The starting design is an 86-residue helical minibinder, modelled against a YCII-related domain-containing protein from Microbacteriaceae.

Starting binder: SRRRIVKLLRELAAGKDEKELLRKIKEEVALLSTPENGEEFVKAVEEHRKNPKKFSAMIKFLAAPKSDSDFILSMSMYISLYLNNQ

Target: MLRATIRLVETVELEASGASLEEVHAQLEANRPEGFDLVKAPVKMGKTGGVITAAGTYQRRDQTQVVEAATMPELNAKVPDGWQMLHVQTIP

Modelled complex:
């Protein structure tokens, strides 16, 4: 028997910029949609100096479910469109 | 949580079960961030491990954040540095 945790994939992308990583983080947090977490934020340093830019990606984190099946193909068939499998474990 | 990732990084620096620890780090990052970021972060960790002083500095920097979102920004910086040095 296989068990997986699945979560809804819903993504928002918002850019942030500032003179320091602290300012960039404050902007990223201020713009975070309800029910979403910041999941990545690739950083670029400005060529003309003084500006840090981050491409914030937020993903919904308040929608998860558990699915179970005897085999991997059966388990995958239970994952609805728009959901992703986080991890799989074997259970008795 | 970010604290479990930092703990696993410290255990990795102490020379424990490398393959198992990297797998656990990837899994924890996939939960906190994305599976793709988990893959990229492990690659960045492996590169930084080649120089113990750089790896120690990486761990210290990643231990400073006081929230998961702050940690994500810090981790994203290290992944960006790795990709830019490819």
């Amino acid at each position: 028997m296989l068990r997986a945790t699945i979560r809804l994939v819903e993504t928002v992308e918002l850019e942030a910029s500032g003179a320091s990583l602290e300012e960039v983080h404050a902007q990223l947090e201020a713009n975070r949609p309800e029910g979403f977490d910041l999941v990545k934020a690739p950083v670029k340093m400005g060529k003309t100096g003084g500006v840090i830019t981050a491409a914030g990606t937020y993903q919904r984190r308040d929608q998860t479910q558990v699915v179970e099946a005897a085999t991997m193909p059966e388990l995958n068939a239970k994952v609805p469109d728009g959901w992703q499998m986080l991890h799989v474990q074997t259970i008795p | 949580s970010r604290r479990r990732i930092v703990k696993l990084l410290r255990e990795l620096a102490a020379g424990k079960d490398e393959k198992e620890l990297l797998r656990k780090i990837k899994e924890e990052v996939a939960l906190l961030s994305t599976p793709e970021n988990g893959e990229e972060f492990v690659k960045a960790v492996e590169e930084h491990r080649k120089n113990p002083k750089k790896f120690s500095a990486m761990i210290k920097f990643l231990a400073a954040p006081k929230s998961d979102s702050d940690f994500i920004l810090s981790m994203s910086m290290y992944i960006s540095l790795y990709l830019n040095n490819q």

Binder helix 5 lies across a target helix (L21 to E29) and a neighbouring, mostly extended stretch (L38 to V43). The end of binder helix 2 and the following loop reach target R7, V39, R61 and L86. All structures and binding effects here are computed, and none are measured. Mutations are always in the binder, and carry forward only where stated.

## Candidate 1

Q: Binder L31, in helix 2, touches target L86 and hydrogen-bonds through its backbone to target R7. Binder loop residue T34 rests on target V39. If I introduce L31→W + T34→E, what happens to binding?

A: Predicted binding decreases sharply, and no reliable pose emerges. Tryptophan's bulk or a charge beside the nonpolar valine could be responsible.

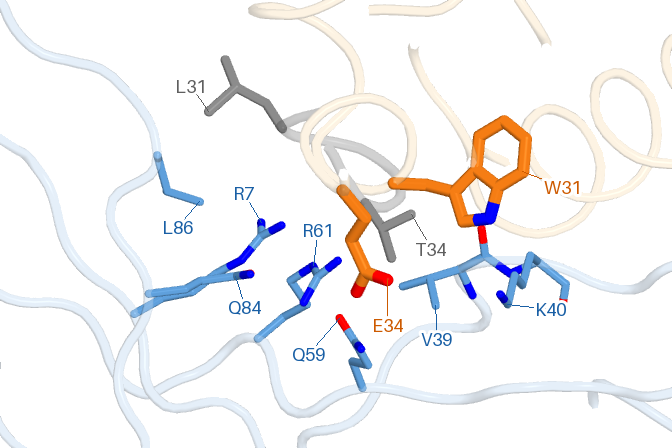
L31→W + T34→E overlaid on the earlier pose, with old side chains gray, new ones orange, and target residues, including R7, V39 and L86, blue. Dashes in these pictures mark polar contacts in a single prediction; the text goes by what most predictions agree on, which may be fewer bonds.

## Candidate 2

Q: Binder L83, in helix 5, makes no lasting target contact. Does the L83→K variant bind less or more avidly than the starting design?

A: Less avidly, by prediction. Lysine finds no steady partner either, so the contacts do not explain the loss.

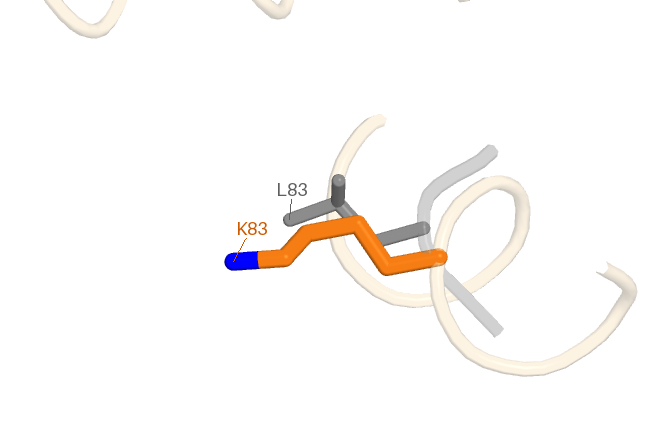
L83→K, with no target residue near enough to show.

## Candidate 3

Q: Binder R3, in helix 1, has no steady target partner. Binder D70, in helix 5, lies against target H25 and hydrogen-bonds to it through the backbone. Does R3→E + D70→R bind less well than the starting design?

A: No, it is predicted to bind far better, and both mutations carry forward. R70 keeps those contacts and adds a salt bridge to target E22. Replacing a negative charge with a positive one near that glutamate probably helps, though neither mutation is tested alone.

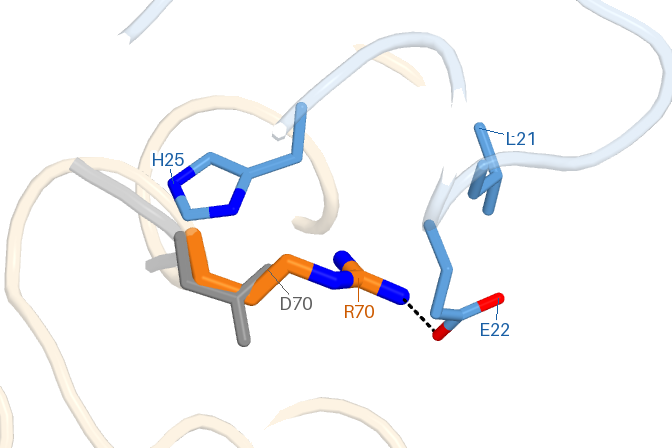
D70→R beside target L21, E22 and H25.

## Candidate 4

Q: Binder R70 engages target E22 and H25, while S80, on the same binder helix, hydrogen-bonds to the backbone of target V43. What happens to binding with R70→T + S80→V?

A: Predicted binding falls steeply, with no convincing pose. Threonine cannot form the salt bridge and valine has no hydroxyl, so either loss may matter.

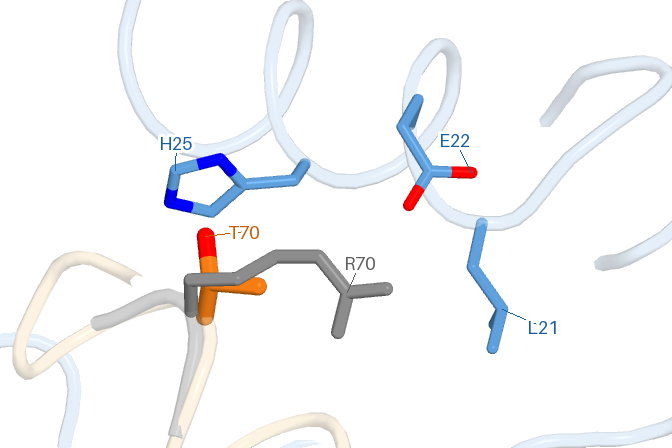
R70→T overlaid on the earlier pose, near target L21, E22 and H25.

## Candidate 5

Q: Binder L73, in helix 5, nestles among target L21, V24, H25 and L28. Does L73→Y bind less or more avidly than the best design so far?

A: Much less avidly, as modelled. Tyrosine keeps those neighbours, reaches target A41 and V43, and hydrogen-bonds to the backbone of target L21. Binder A30 also gains a backbone bond to target R7. However, binder S69 and I72 lose their packing against target L38 and K40, respectively, suggesting that the larger ring unseats the helix.

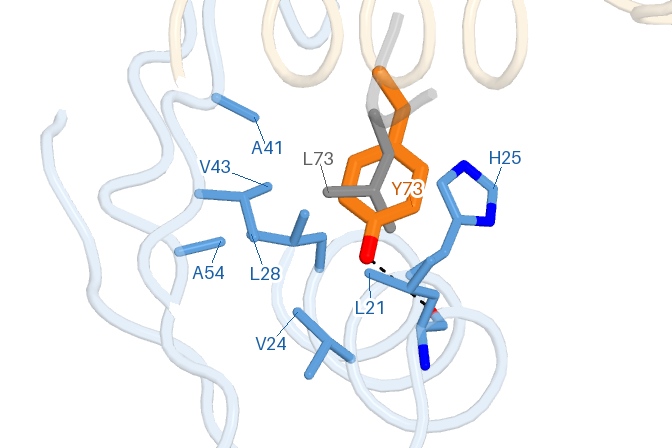
L73→Y among target L21, V24, H25, L28, A41 and V43.

## Candidate 6

Q: In binder helix 5, I72 covers target L38, V39 and K40, while S76 touches target A41 and hydrogen-bonds to its backbone. Does I72→K + S76→D bind less well than the best design so far?

A: Yes, far less well in the prediction, which yields no dependable pose. Burying charges against this largely nonpolar stretch is probably costly.

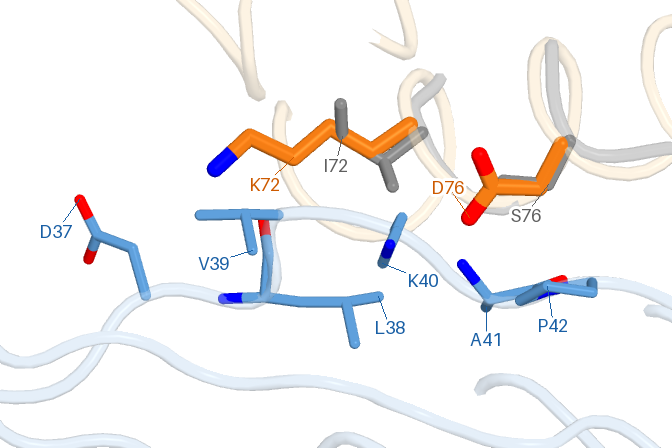
I72→K + S76→D overlaid on the earlier pose, along target D37 to P42.

## Candidate 7

Q: Suppose I introduce I72→E alone, replacing the isoleucine against target L38, V39 and K40. What happens to binding?

A: Computed binding drops greatly, and the binder's placement becomes uncertain. Any attraction to target K40 apparently cannot replace the hydrophobic packing.

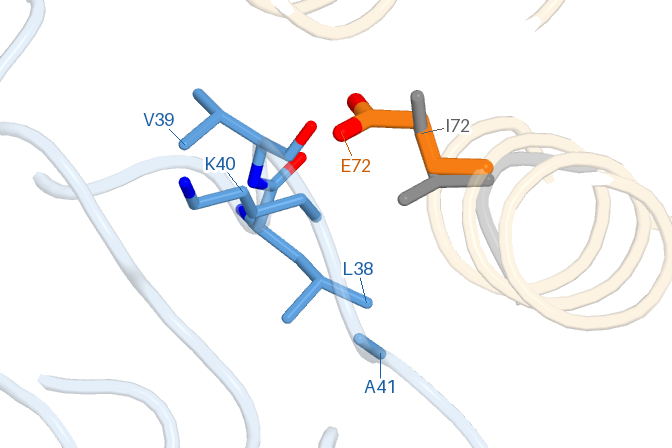
I72→E overlaid on the earlier pose, along target L38 to A41.

## Candidate 8

Q: Binder S69, in helix 5, hydrogen-bonds to target H25 and E29 and touches target E29 and L38. Binder S80 bonds to the backbone of target V43. Does S69→N + S80→E bind less or more avidly than the best design so far?

A: Far less avidly, by prediction, with no trustworthy pose. Longer side chains may not fit where the serines bond, but their separate effects are unknown.

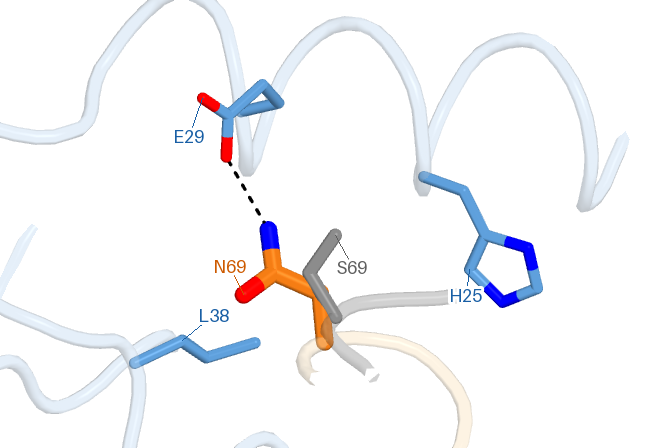
S69→N beside target H25, E29 and L38.

## Candidate 9

Q: Binder N37, in helix 3, leans on target K40. Does N37→D bind less well than the best design so far?

A: Yes, it is expected to bind much less well, and it cannot be placed reliably. Aspartate might seem a good partner for lysine, so the earlier contact does not explain this.

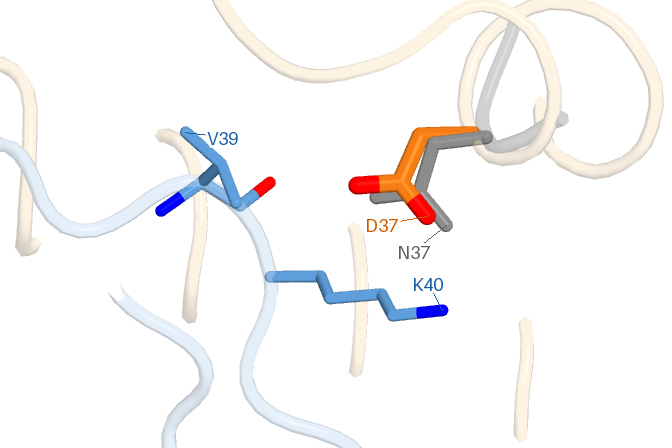
N37→D overlaid on the earlier pose, near target V39 and K40.

## Candidate 10

Q: Binder T34 rests on target V39. If I introduce T34→V, what happens to binding?

A: Predicted binding increases, and the mutation carries forward. V34 still touches target V39, and binder M77 gains contact with target V43. Swapping a hydroxyl for a methyl preserves the shape and probably suits this nonpolar neighbour, consistent with the earlier loss when glutamate was one of two changes.

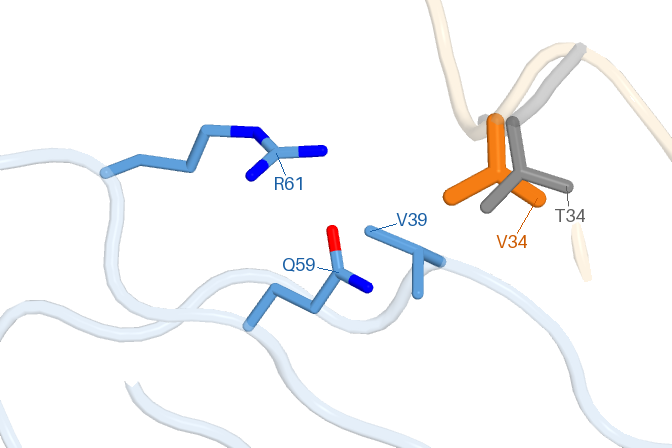
T34→V beside target V39, Q59 and R61.

## Candidate 11

Q: Binder S33, in helix 2, touches target V39 and bonds through its backbone to target R61. Binder S80 bonds to the backbone of target V43. Does S33→T + S80→R bind less or more avidly than the best design so far?

A: Much less avidly, as computed. T33 keeps its contacts, but R80 loses the hydrogen bond and lies against target K44. Binder M77 also replaces binder F61 against target L21. The lost bond and adjacent positive charges are plausible causes, though S80→R is not tested alone.

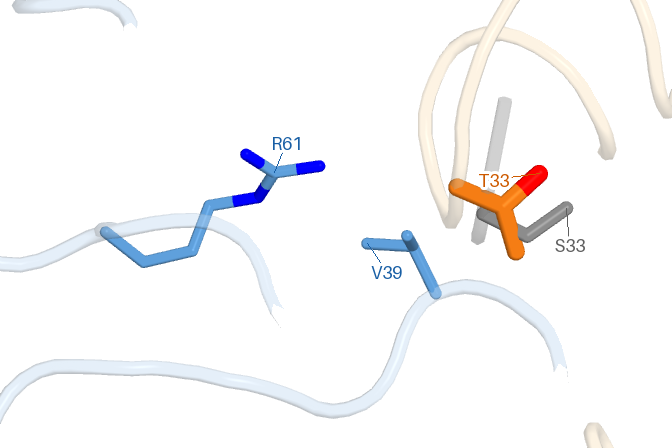
S33→T beside target V39 and R61.

## Candidate 12

Q: Binder N37 now hydrogen-bonds to the backbone of target V39. Does N37→G bind less well than the best design so far?

A: Yes, predicted binding is far weaker. Glycine makes no lasting contact, and binder E36 and R70 lose their salt bridges to target K40 and E22, although binder M77 reaches target L21. Asparagine may help position the wider interface, a job aspartate apparently cannot do either.

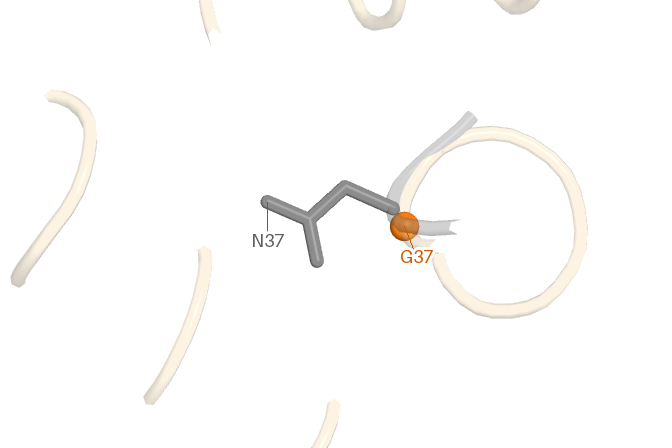
N37→G, with the earlier binder overlaid on the new pose and no target residue near enough to show.

## Candidate 13

Q: Binder R70 engages target E22 and H25, and binder L73 sits among target L21, V24, H25 and L28. What happens to binding with R70→I + L73→E?

A: Modelled binding decreases greatly, leaving no credible pose. Removing a salt bridge and putting a charge in a hydrophobic patch could both contribute.

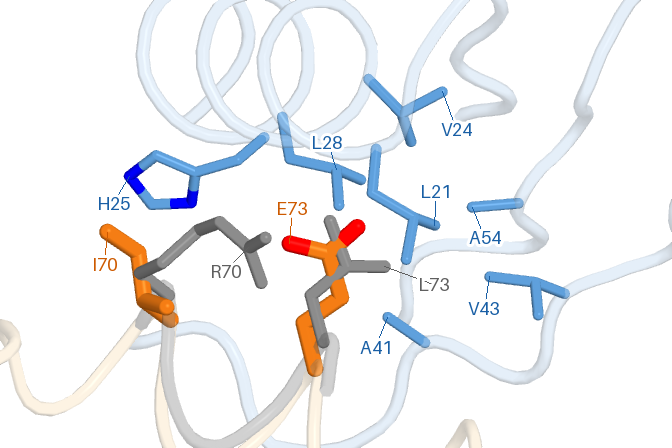
R70→I + L73→E near target L21, V24, H25 and L28.

## Candidate 14

Q: L73→G removes the binder side chain that meets target L21, V24, H25 and L28. Does this variant bind less or more avidly than the best design so far?

A: Far less avidly in the prediction, and its pose is uncertain. Glycine probably leaves a cavity and may loosen the helix. Together with tyrosine, it suggests a site sized for leucine.

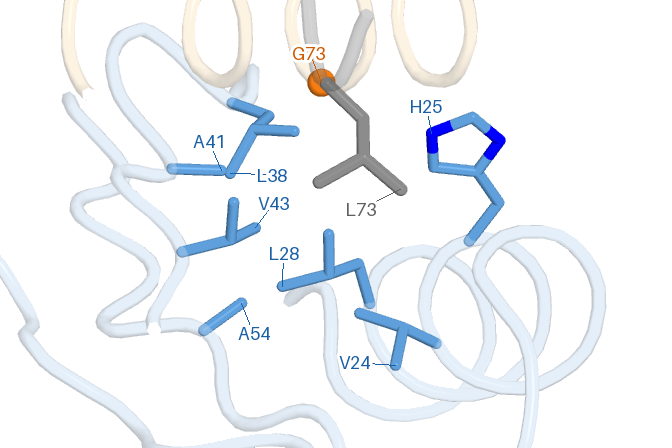
L73→G among target V24, H25, L28 and A41.

## Candidate 15

Q: Binder E36, in helix 3, lies against target K40 and forms a salt bridge with it. Does E36→V bind less well than the best design so far?

A: Yes, it is predicted to bind far less well, with no reliable placement. Valine cannot pair with the lysine's charge and is less suited to helices, either of which may explain the loss.

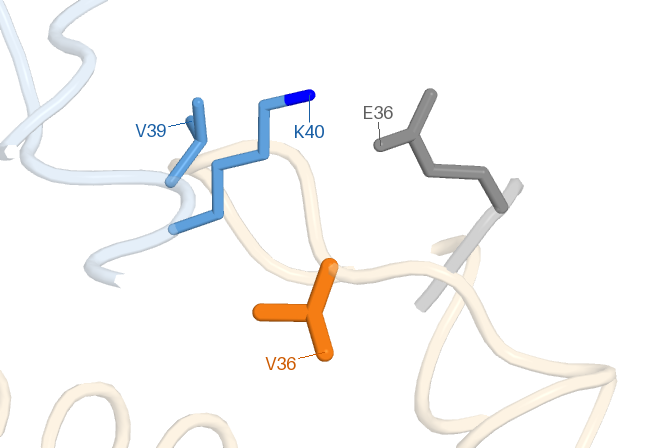
E36→V overlaid on the earlier pose, near target V39 and K40.

## Candidate 16

Q: Binder M77, in helix 5, touches target V43. If I introduce M77→A, what happens to binding?

A: Predicted binding decreases. Alanine still contacts target V43, but probably covers less of the nonpolar surface.

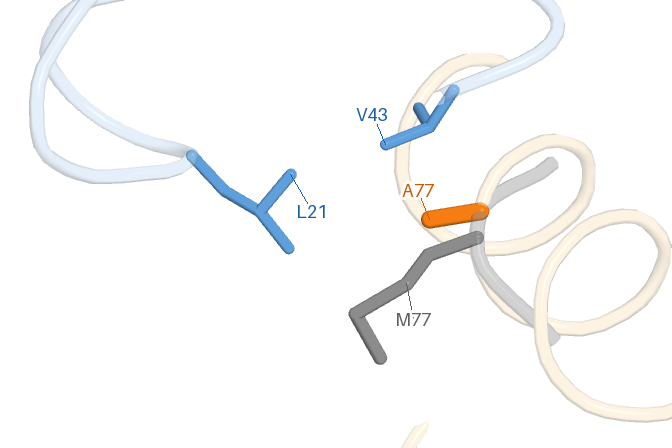
M77→A beside target L21 and V43.

## Candidate 17

Q: Binder S69 hydrogen-bonds to target H25 and E29 and touches target L38. Does S69→T bind less or more avidly than the best design so far?

A: Less avidly, as modelled. Threonine contacts target H25, L28, E29 and L38 but keeps only the hydrogen bond to E29. Binder R70 loses its backbone bond to target H25, and binder M77 loses contact with target V43. The extra methyl may nudge the helix out of position.

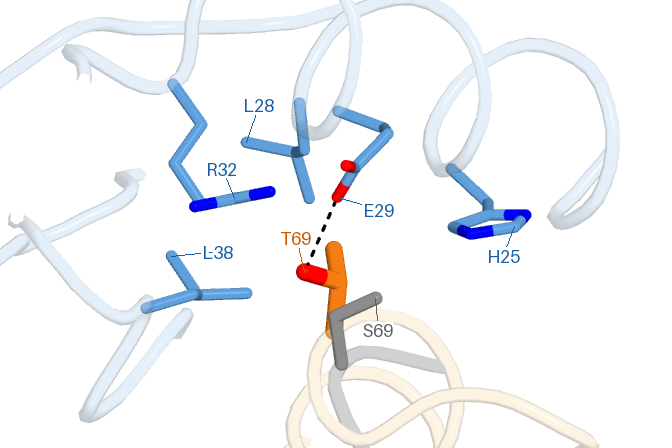
S69→T among target H25, L28, E29 and L38.

## What the predictions favor

The best design overall is candidate 10, carrying R3→E + T34→V + D70→R. It is predicted to bind far better than the start, with a confidently modelled interface.

Final binder: SRERIVKLLRELAAGKDEKELLRKIKEEVALLSVPENGEEFVKAVEEHRKNPKKFSAMIKFLAAPKSDSRFILSMSMYISLYLNNQ

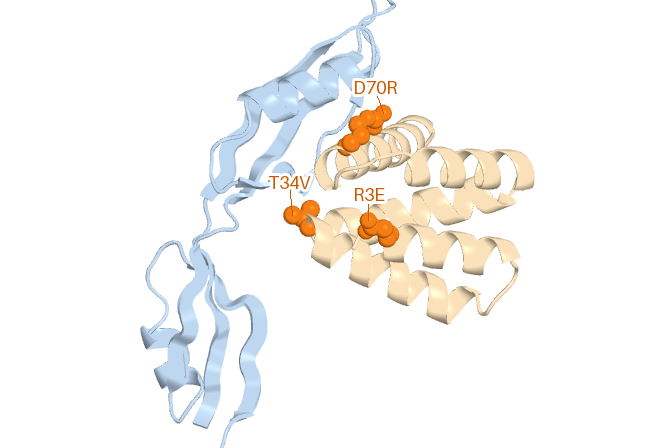
The final complex, with the target pale blue, the binder pale orange and the mutated side chains as orange spheres.

The predictions favor a closely fitted hydrophobic core on binder helix 5: L73 among target L21, V24, H25 and L28, I72 along target L38 to K40, and M77 against target V43. Binder V34 and F61 add nonpolar contacts with target V39 and L21.

Around this core, they favor small hydrogen-bonding side chains: binder S69 for target H25 and E29, and binder N37, S76 and S80 for the target backbone at V39, A41 and V43. Complementary charges complete the interface, pairing binder E36 with target K40 and binder R70 with target E22. Binder positions 70, 76 and 80 are changed only alongside others, so their preferences are less certain.

The predictions disfavor charges in the hydrophobic core, a much larger or smaller residue at binder position 73, bulkier replacements for the interface serines, and giving up binder E36 or N37.